# Swapping nanobody side chains against YoeB

The target is a putative mRNA interferase YoeB from bacteria, and the binder is a nanobody (VHH) of 120 residues.

Target sequence: MTNSHKWTRIAWSDYQYWCYRSRKTQIFINQLIKNAEKTPTNGLGKPEKLVGSLTGLWSRKIDTTNRLIYAVKEGHLIIISCRYHLKPRVSFMSPPRFRN

Starting nanobody: QVQLVESGGGVVQPGRSLRLSCAASGFTSDFIFMGWYRQAPGKQRELVASILVFLGELNYADSVKGRFTISRDNSKNTMYLQMNSLKPEDTAVYYCATIGILDRGFAEYWGQGTQVTVSS

The predicted pose of the binder on its target:
Amino acid sequence: MTNSHKWTRIAWSDYQYWCYRSRKTQIFINQLIKNAEKTPTNGLGKPEKLVGSLTGLWSRKIDTTNRLIYAVKEGHLIIISCRYHLKPRVSFMSPPRFRN
Amino acid sequence: QVQLVESGGGVVQPGRSLRLSCAASGFTSDFIFMGWYRQAPGKQRELVASILVFLGELNYADSVKGRFTISRDNSKNTMYLQMNSLKPEDTAVYYCATIGILDRGFAEYWGQGTQVTVSS
């Protein structure tokens, strides 16, 4: 069904980092992307649907520190990021420091 | 280095309209989420309207559906909230917020807020 992908500028920069730093990781990212094109919500890397403000996005595990973040749109994937993990939970209910 | 600046708030009579603007500067070009929140005195902050950028998906709180419209001007890095048929219950401080992609992860950005008061 989904059989192509597009990169955000930051996702492409992340991918280039892996091409330079770790061929093993680059190859695994390729496998994750190919698998996500076939089955966007199932398969390699323990796909997880994101929630809250990020609802509609998906995450697959690259390793303990890094995730593939993507969305499905009109028959293709949008690769949003493939380096780092989501930092501490984003909350629009706490910061900034406003009262009442 | 991202800065969000809201404008367009004010005092208006019920039934009138306001248009809020949120100008983003100094940001990376890749926002994932853009949205408007509001907080009335003594209440929790609530999501009013949002755009999930890469999907183009819009979301509205039930209390504003059909009255408020969120939009974005890609050429000016500006997000808008058109607020029609305003009611006293819409009185609140309105904040724009984004989630952006940075070199070392995701980051949440907030404006300082703009007051909207709907009263006779």
């Amino acid at each position: 069904m989904t059989n192509s992908h597009k990169w955000t500028r930051i996702a492409w920069s992340d991918y280039q980092y892996w091409c330079y730093r770790s061929r093993k990781t680059q190859i695994f990212i390729n496998q994750l992307i190919k698998n996500a094109e076939k089955t966007p919500t199932n398969g390699l890397g323990k796909p997880e649907k994101l929630v809250g403000s990020l609802t509609g996005l998906w995450s697959r595990k690259i390793d303990t520190t890094n995730r593939l973040i993507y969305a499905v749109k009109e028959g293709h994937l949008i690769i949003i990021s493939c380096r780092y993990h989501l930092k501490p939970r984003v909350s629009f209910m706490s910061p900034p420091r406003f009262r009442n | 280095q991202v800065q969000l600046v809201e404008s367009g708030g004010g005092v208006v009579q019920p039934g009138r309209s306001l248009r809020l603007s949120c100008a983003a500067s100094g940001f990376t070009s890749d926002f994932i989420f853009m949205g408007w929140y509001r907080q009335a005195p003594g209440k929790q902050r609530e999501l009013v309207a949002s755009i999930l950028v890469f999907l183009g998906e819009l979301n509205y709180a039930d209390s504003v559906k059909g009255r408020f419209t969120i939009s974005r001007d890609n050429s000016k890095n500006t997000m808008y909230l058109q607020m029609n048929s305003l009611k006293p219950e819409d009185t609140a401080v309105y904040y724009c917020a984004t989630i952006g992609i940075l070199d070392r992860g995701f980051a949440e950005y907030w404006g300082q807020g703009t007051q909207v008061t709907v009263s006779s």

The site is largely hydrophobic. In the starting model it includes target strand residues A71, I78, I80, V90 and F92, helix residue I10, and loops around S53 to L57 and Y84 to L86. Numbering runs sequentially along each chain, with no antibody scheme applied.

Every structure and every verdict on binding here comes from computation, not experiment. Each step applies one or two swaps to the best design so far.

## CDR1, CDR2 and the target's strands

Step 1 is F54Q in CDR2, where the phenylalanine lies against target T8, I78 and I80. Predicted binding is about the same, so the starting design stays. The glutamine contacts target T8 and I10 in a shifted pose. Binder L55 trades target G56 for I78, and binder E57 gains a salt bridge to target K73, which may offset the loss of the ring.

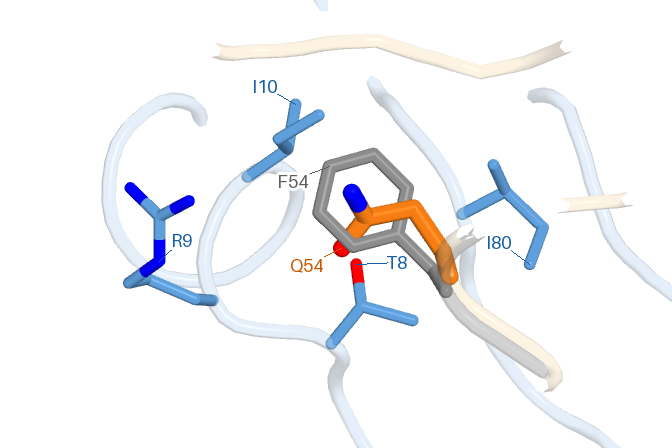
F54Q near target T8, R9, I10 and I80, with the old binder laid onto the new pose, the old side chain gray, the new one orange and target residues blue. Only one of the repeated predictions is pictured each time, with dashes for its possible hydrogen bonds; the text goes by what most predictions agree on, which may be fewer bonds.

Step 2 introduces two aspartates, S29D+L55D. In CDR1, S29 only grazes target R9, while L55 in CDR2 rests on target G56 and A71. The pair is expected to hurt and is dropped. No reliable pose emerges. A charge replacing leucine on a nonpolar surface is a plausible cause, though the two swaps are not tested apart.

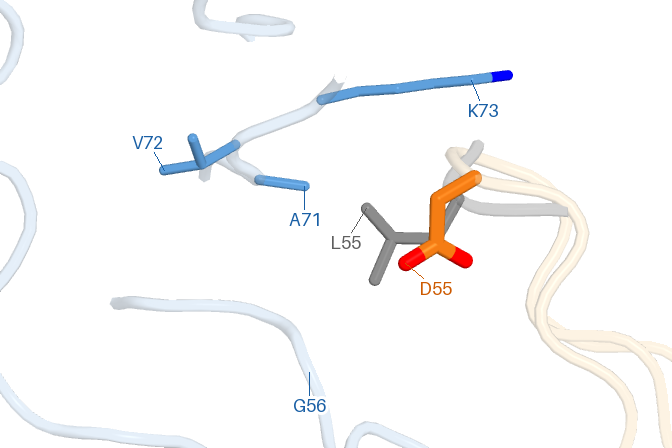
L55D beside target G56, A71, V72 and K73, with the variant laid onto the earlier design's pose.

## CDR3 and CDR1 around target F92, Y84 and I10

Step 3, I99L, alters a CDR3 residue that sits against target L54, V90 and F92. The variant is expected to be a weaker binder, and it cannot be placed with confidence. Leucine matches isoleucine in size and is similarly hydrophobic, so the loss probably reflects side-chain shape.

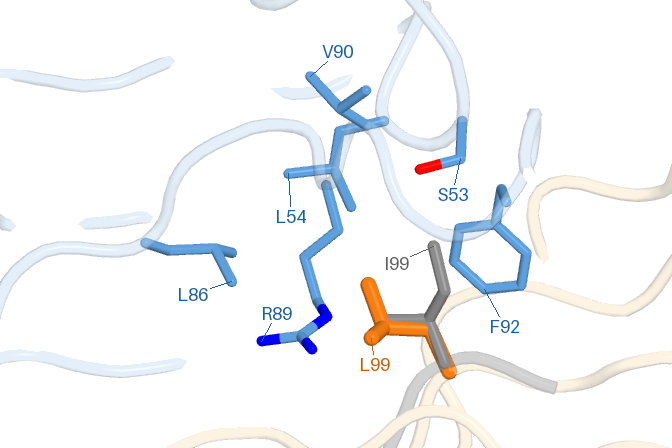
I99L among target S53, L54, L86, V90 and F92.

In step 4, R104Y puts an aromatic ring in CDR3 where arginine brushes target Y84. This is predicted to destabilize the complex. With no dependable pose, nothing suggests that the two tyrosines stack, and either the added ring or the lost charge could be responsible.

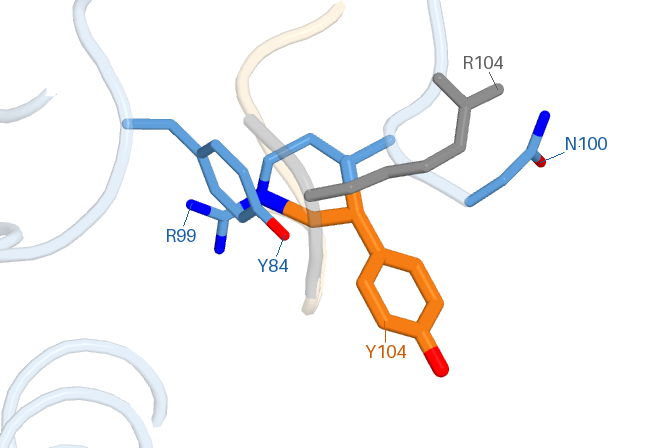
R104Y with target Y84, R99 and N100.

Step 5 is F33L+R104L. The CDR1 phenylalanine contacts target S53 and F92, and the arginine has only its faint contact with target Y84. Together the swaps are expected to hurt, and the binding geometry becomes uncertain. Leucine may cover target F92 less well than a ring does, but the blame cannot be assigned to either swap.

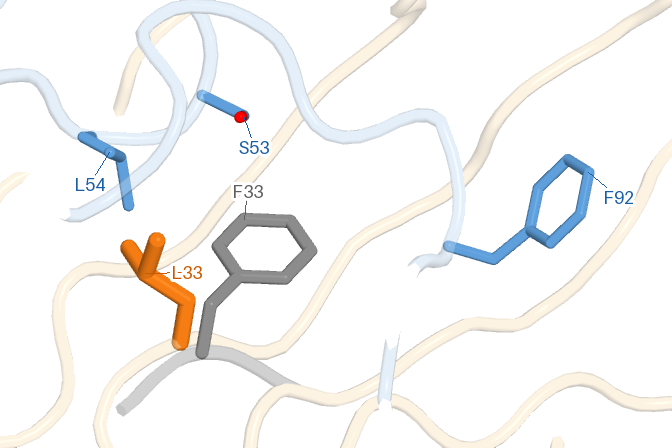
F33L next to target S53, L54 and F92.

Step 6, I101T, makes a CDR3 side chain smaller and more polar where it meets target I10 and I80. The prediction hardly moves, and the swap is not kept. Threonine retains the contact with target I10 and loses I80, which suggests that this position need not reach both.

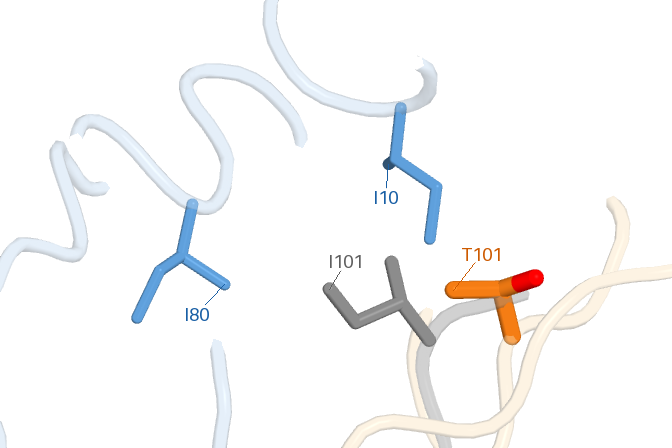
I101T alongside target I10 and I80.

Step 7 tries R104W, placing the largest aromatic side chain where arginine skims target Y84. A weaker binder is expected, again without a trustworthy pose. Taken with R104Y, this suggests that the loop accommodates rigid bulk poorly here, even with a target aromatic nearby.

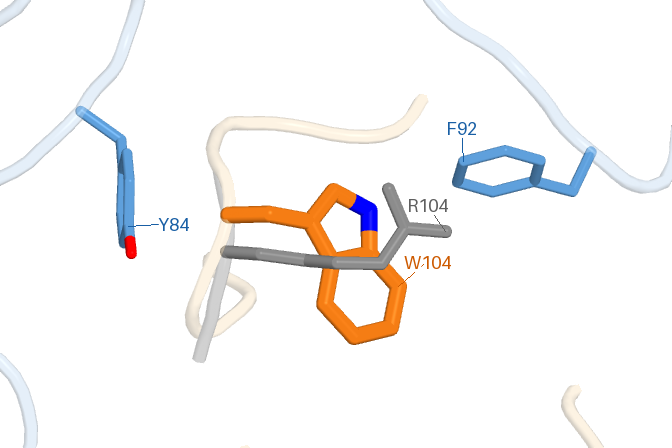
R104W with target Y84 and F92.

Step 8, I99V, trims one carbon from the isoleucine that touches target L54, V90 and F92. The swap is predicted to destabilize the complex and leaves the pose unresolved. Valine keeps the branching but loses reach, whereas leucine keeps the volume but moves the branch. The starting interface appears to need both features of isoleucine.

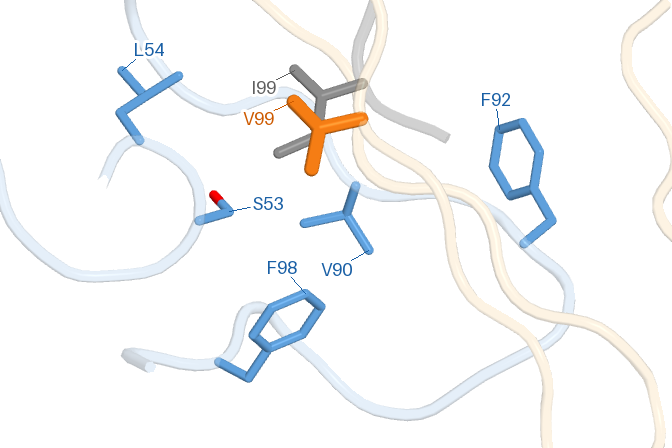
I99V amid target S53, L54, V90, F92 and F98.

Step 9 is A97L at the base of CDR3, where alanine lies against target F92. It is expected neither to help nor to hurt, so alanine stays. Leucine makes only glancing contact with target S53 and does not take up the F92 contact, so its extra bulk seems to bury little useful surface.

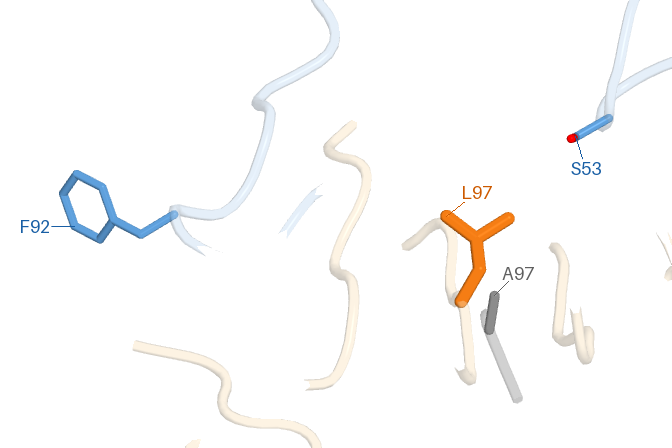
A97L near target S53 and F92.

Step 10 combines F33L+D103Y. Binder F33 leans on target S53 and F92, while D103 in CDR3 just reaches target Y84. This variant is expected to be a weaker binder, and its contacts cannot be read reliably. Both pairs containing F33L fare worse, which casts suspicion on that swap without isolating it.

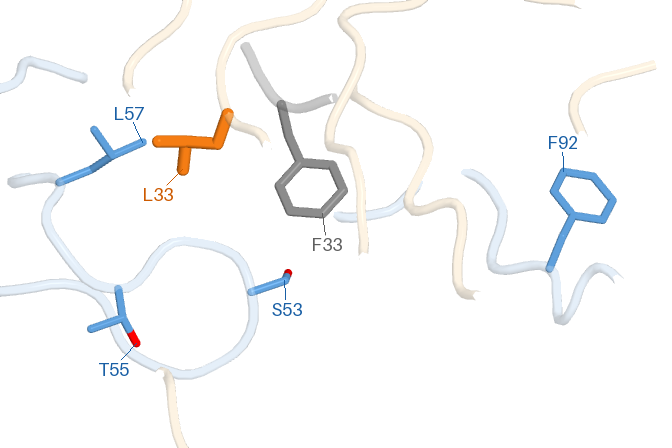
F33L with target S53, T55, L57 and F92.

In step 11, G105V adds a branched side chain to a CDR3 position at the fringe of target Y84. The swap is expected to hurt, and no convincing placement results. Valine branches close to the backbone and restricts its angles, which may disfavor the shape this loop needs.

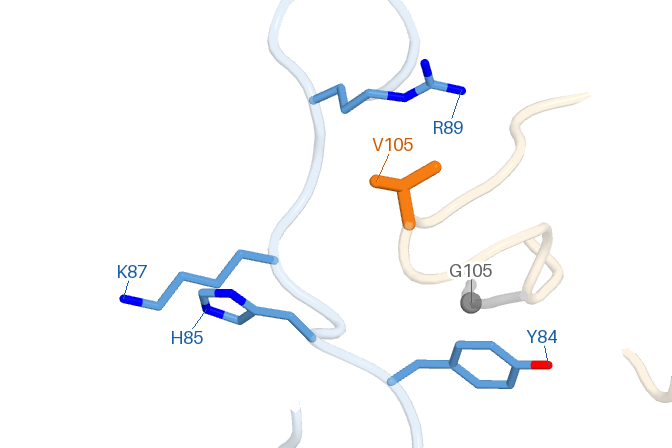
G105V beside target Y84, H85, K87 and R89.

Step 12, I101V+F106L, shrinks two CDR3 side chains. The isoleucine touches target I10 and I80, and the phenylalanine nestles against target I69, S81 and L86. The pair is predicted to destabilize the complex, with the pose left in doubt. Since the similarly sized threonine is tolerated at binder position 101, losing the F106 ring is the likelier cause, though that remains an inference.

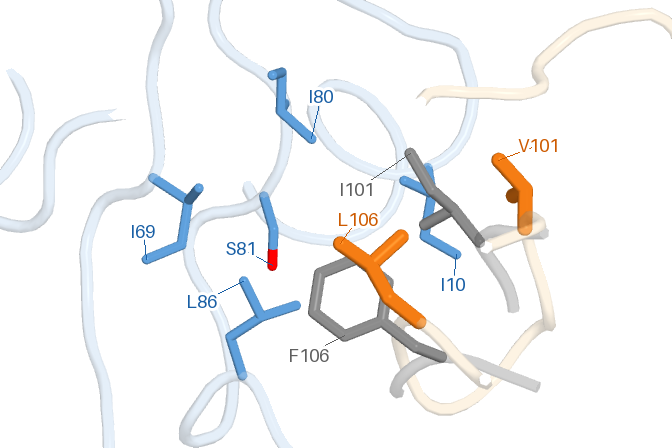
I101V+F106L among target I10, I69, I80, S81 and L86.

## Charged and polar positions near target Y84 and S53

Step 13 is D103N, which turns the CDR3 carboxylate lightly touching target Y84 into a neutral amide. The swap is expected to help, and this variant becomes the best design so far. The pose shifts, yet asparagine has the same marginal contact with target Y84, so its contacts do not explain the gain. Removing a negative charge may suit a target loop that carries R83 and K87, or it may change how CDR3 folds.

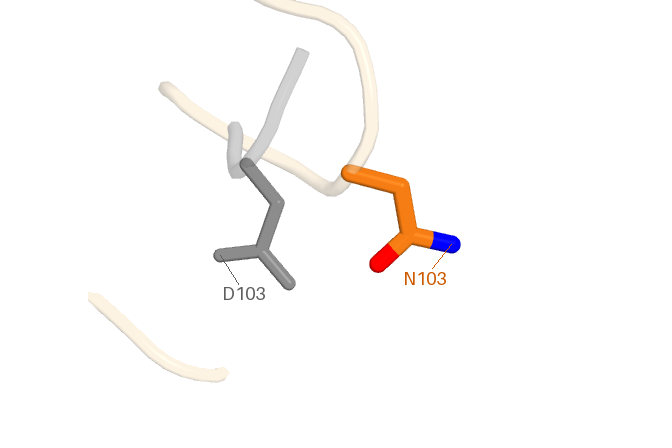
D103N, with no target residue close enough to be drawn.

Step 14 adds I101L+E108Q to the D103N design. In that pose, binder I101 contacts target I10, and E108 in CDR3 lies along target F92 and M93. Predicted binding is essentially unchanged, and the pair is set aside.

The pose moves, with leucine reaching target I10 and Y84 and glutamine only brushing target V90 and S91. Binder W110 gains contact with target P95, while binder F106 loses target I69. These gains and losses may simply cancel.

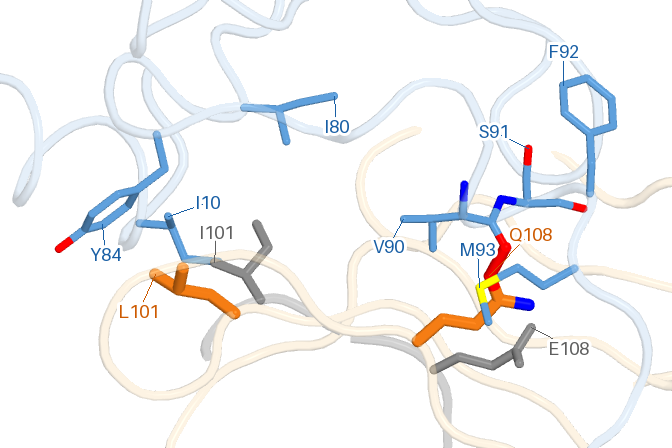
I101L+E108Q with target I10, Y84, V90, S91, F92 and M93.

Step 15, G105R, places a long, positive side chain where glycine scarcely meets target Y84. No real change in stability is predicted, so glycine remains. Arginine finds no consistent partner, but in the shifted pose binder R104 settles on target Y84 and binder F106 on target L54. Size alone therefore seems a poor explanation for the G105V result. Branching near the backbone fits better, although the two swaps are made in different backgrounds.

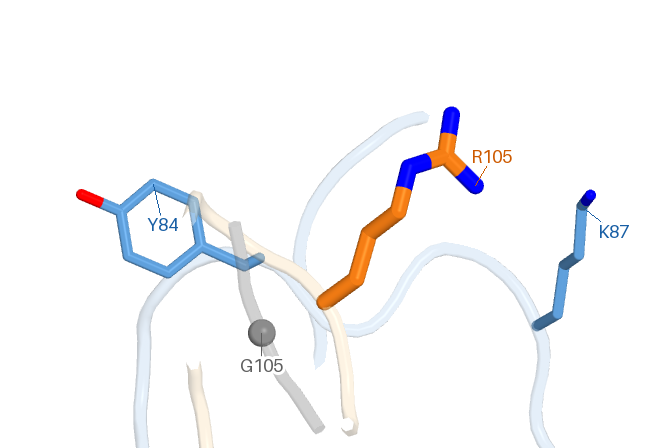
G105R near target Y84 and K87.

Step 16 is F33R+F54P. In the best design so far, F33 touches target S53 and M93, and F54 touches target T8 and I80. The variant is expected to bind about as well and is not carried forward.

Arginine hydrogen-bonds to the backbone of target S53 and T55, while proline sits on target I78 and I80. As the pose shifts, binder L52, I99 and F106 pick up target G56, S53 and L54, respectively. Framework Y37 loses its hydrogen bond to target S53, and binder E108 loses target F92. Binder position 33 can apparently do without a ring in this pairing, perhaps because arginine offers side-chain hydrogen bonds that leucine cannot.

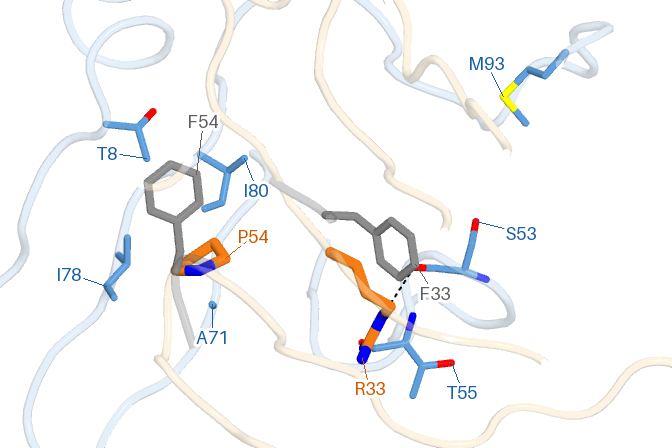
F33R+F54P with target T8, S53, T55, I78, I80 and M93.

Step 17, E108R, reverses the charge of the CDR3 residue lying along target F92 and M93. It is predicted to stabilize the complex, making D103N+E108R the best design so far. The pose shifts, the new arginine forms a hydrogen bond to target S53, and binder R104 comes to rest against target Y84.

Arginine's long reach and hydrogen-bond donors probably suit the target serine. The shorter glutamine makes no such bond in step 14, though it is accompanied there by I101L. Like D103N, this swap also removes an acid facing a target rich in lysine and arginine, so overall charge may contribute.

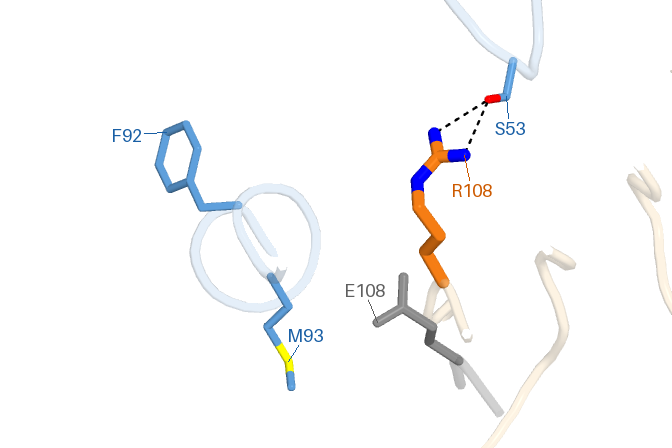
E108R beside target S53, F92 and M93.

## CDR2 and CDR3 at target I80 and Y84

Step 18 brings together F54P+I101L. At this point binder F54 contacts target T8, I10 and I80, and binder I101 contacts target I10. The result is expected to be a stronger binder, and both swaps join the best design so far.

Proline keeps only the contact with target I80, and leucine lies against target Y84 instead of I10. Proline may stiffen CDR2 while preserving a small nonpolar contact, and leucine may fit well against the tyrosine ring. Each swap appears earlier in a pair with no net effect, and neither is tested alone. The gain could come from either one, from their combination or from the E108R background.

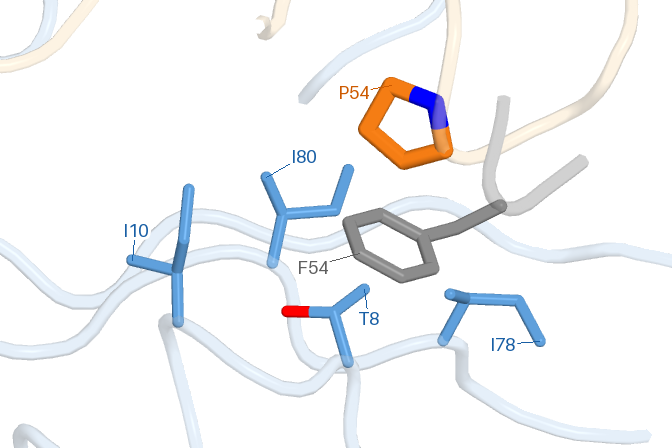
F54P near target T8, I10, I78 and I80.

Step 19, R104G, removes the CDR3 side chain that now rests on target Y84. The predicted effect is neutral, so arginine is retained. Glycine only grazes target Y84 and H85, but binder F106 gains a backbone-to-backbone hydrogen bond with target H85, and binder R108 bonds to the backbone of target V90. A more flexible loop may recover what the side chain supplied. In this background the positive charge seems dispensable, which fits the idea that rigid bulk is the trouble with tyrosine and tryptophan.

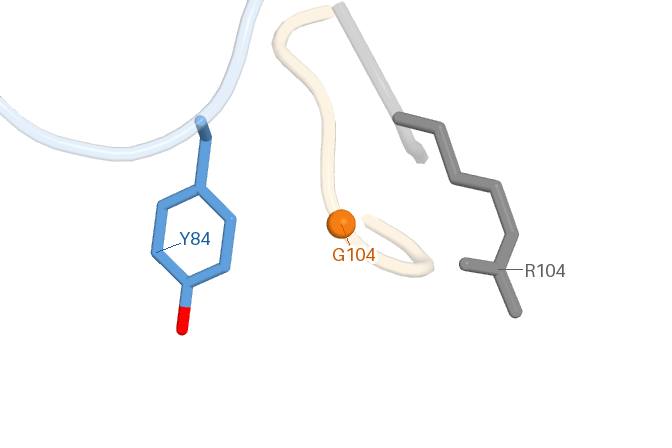
R104G next to target Y84.

## The whole interface

The best design overall carries F54P+I101L+D103N+E108R. It is expected to be a far stronger binder than the starting nanobody, although its modelled interface is only moderately confident.

Final nanobody: QVQLVESGGGVVQPGRSLRLSCAASGFTSDFIFMGWYRQAPGKQRELVASILVPLGELNYADSVKGRFTISRDNSKNTMYLQMNSLKPEDTAVYYCATIGLLNRGFARYWGQGTQVTVSS

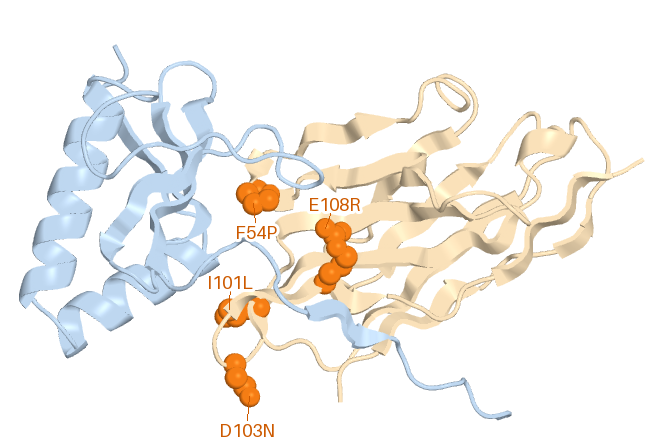
The whole final complex, with the target pale blue, the binder pale orange and the side chains that differ from the start as orange spheres.

The predictions favor a mostly hydrophobic interface carried by CDR2 and CDR3. In CDR2, L52 covers target L57, P54 meets target I80, and L55 lies across target A71, K73 and I78, with a backbone hydrogen bond to K73. In CDR3, they favor isoleucine at 99 against target L54 and probably an aromatic ring at 106 against target S81 and L86. Binder L101 and R104 both contact target Y84, and the support for L101 is shared with P54.

Around those contacts, the predictions favor replacing the CDR3 acids, with a neutral amide at 103 and arginine at 108. That arginine hydrogen-bonds to target S53, which binder F33 also touches.

The binder changes they disfavor are leucine or valine at 99, large aromatics at 104 and valine at 105. On weaker evidence from paired swaps, they also argue against aspartate at 55 and leucine at 33 or 106. Against this site, preserving the fit of the central hydrophobic side chains and removing negative charge from CDR3 is predicted to achieve more than adding hydrophobic bulk.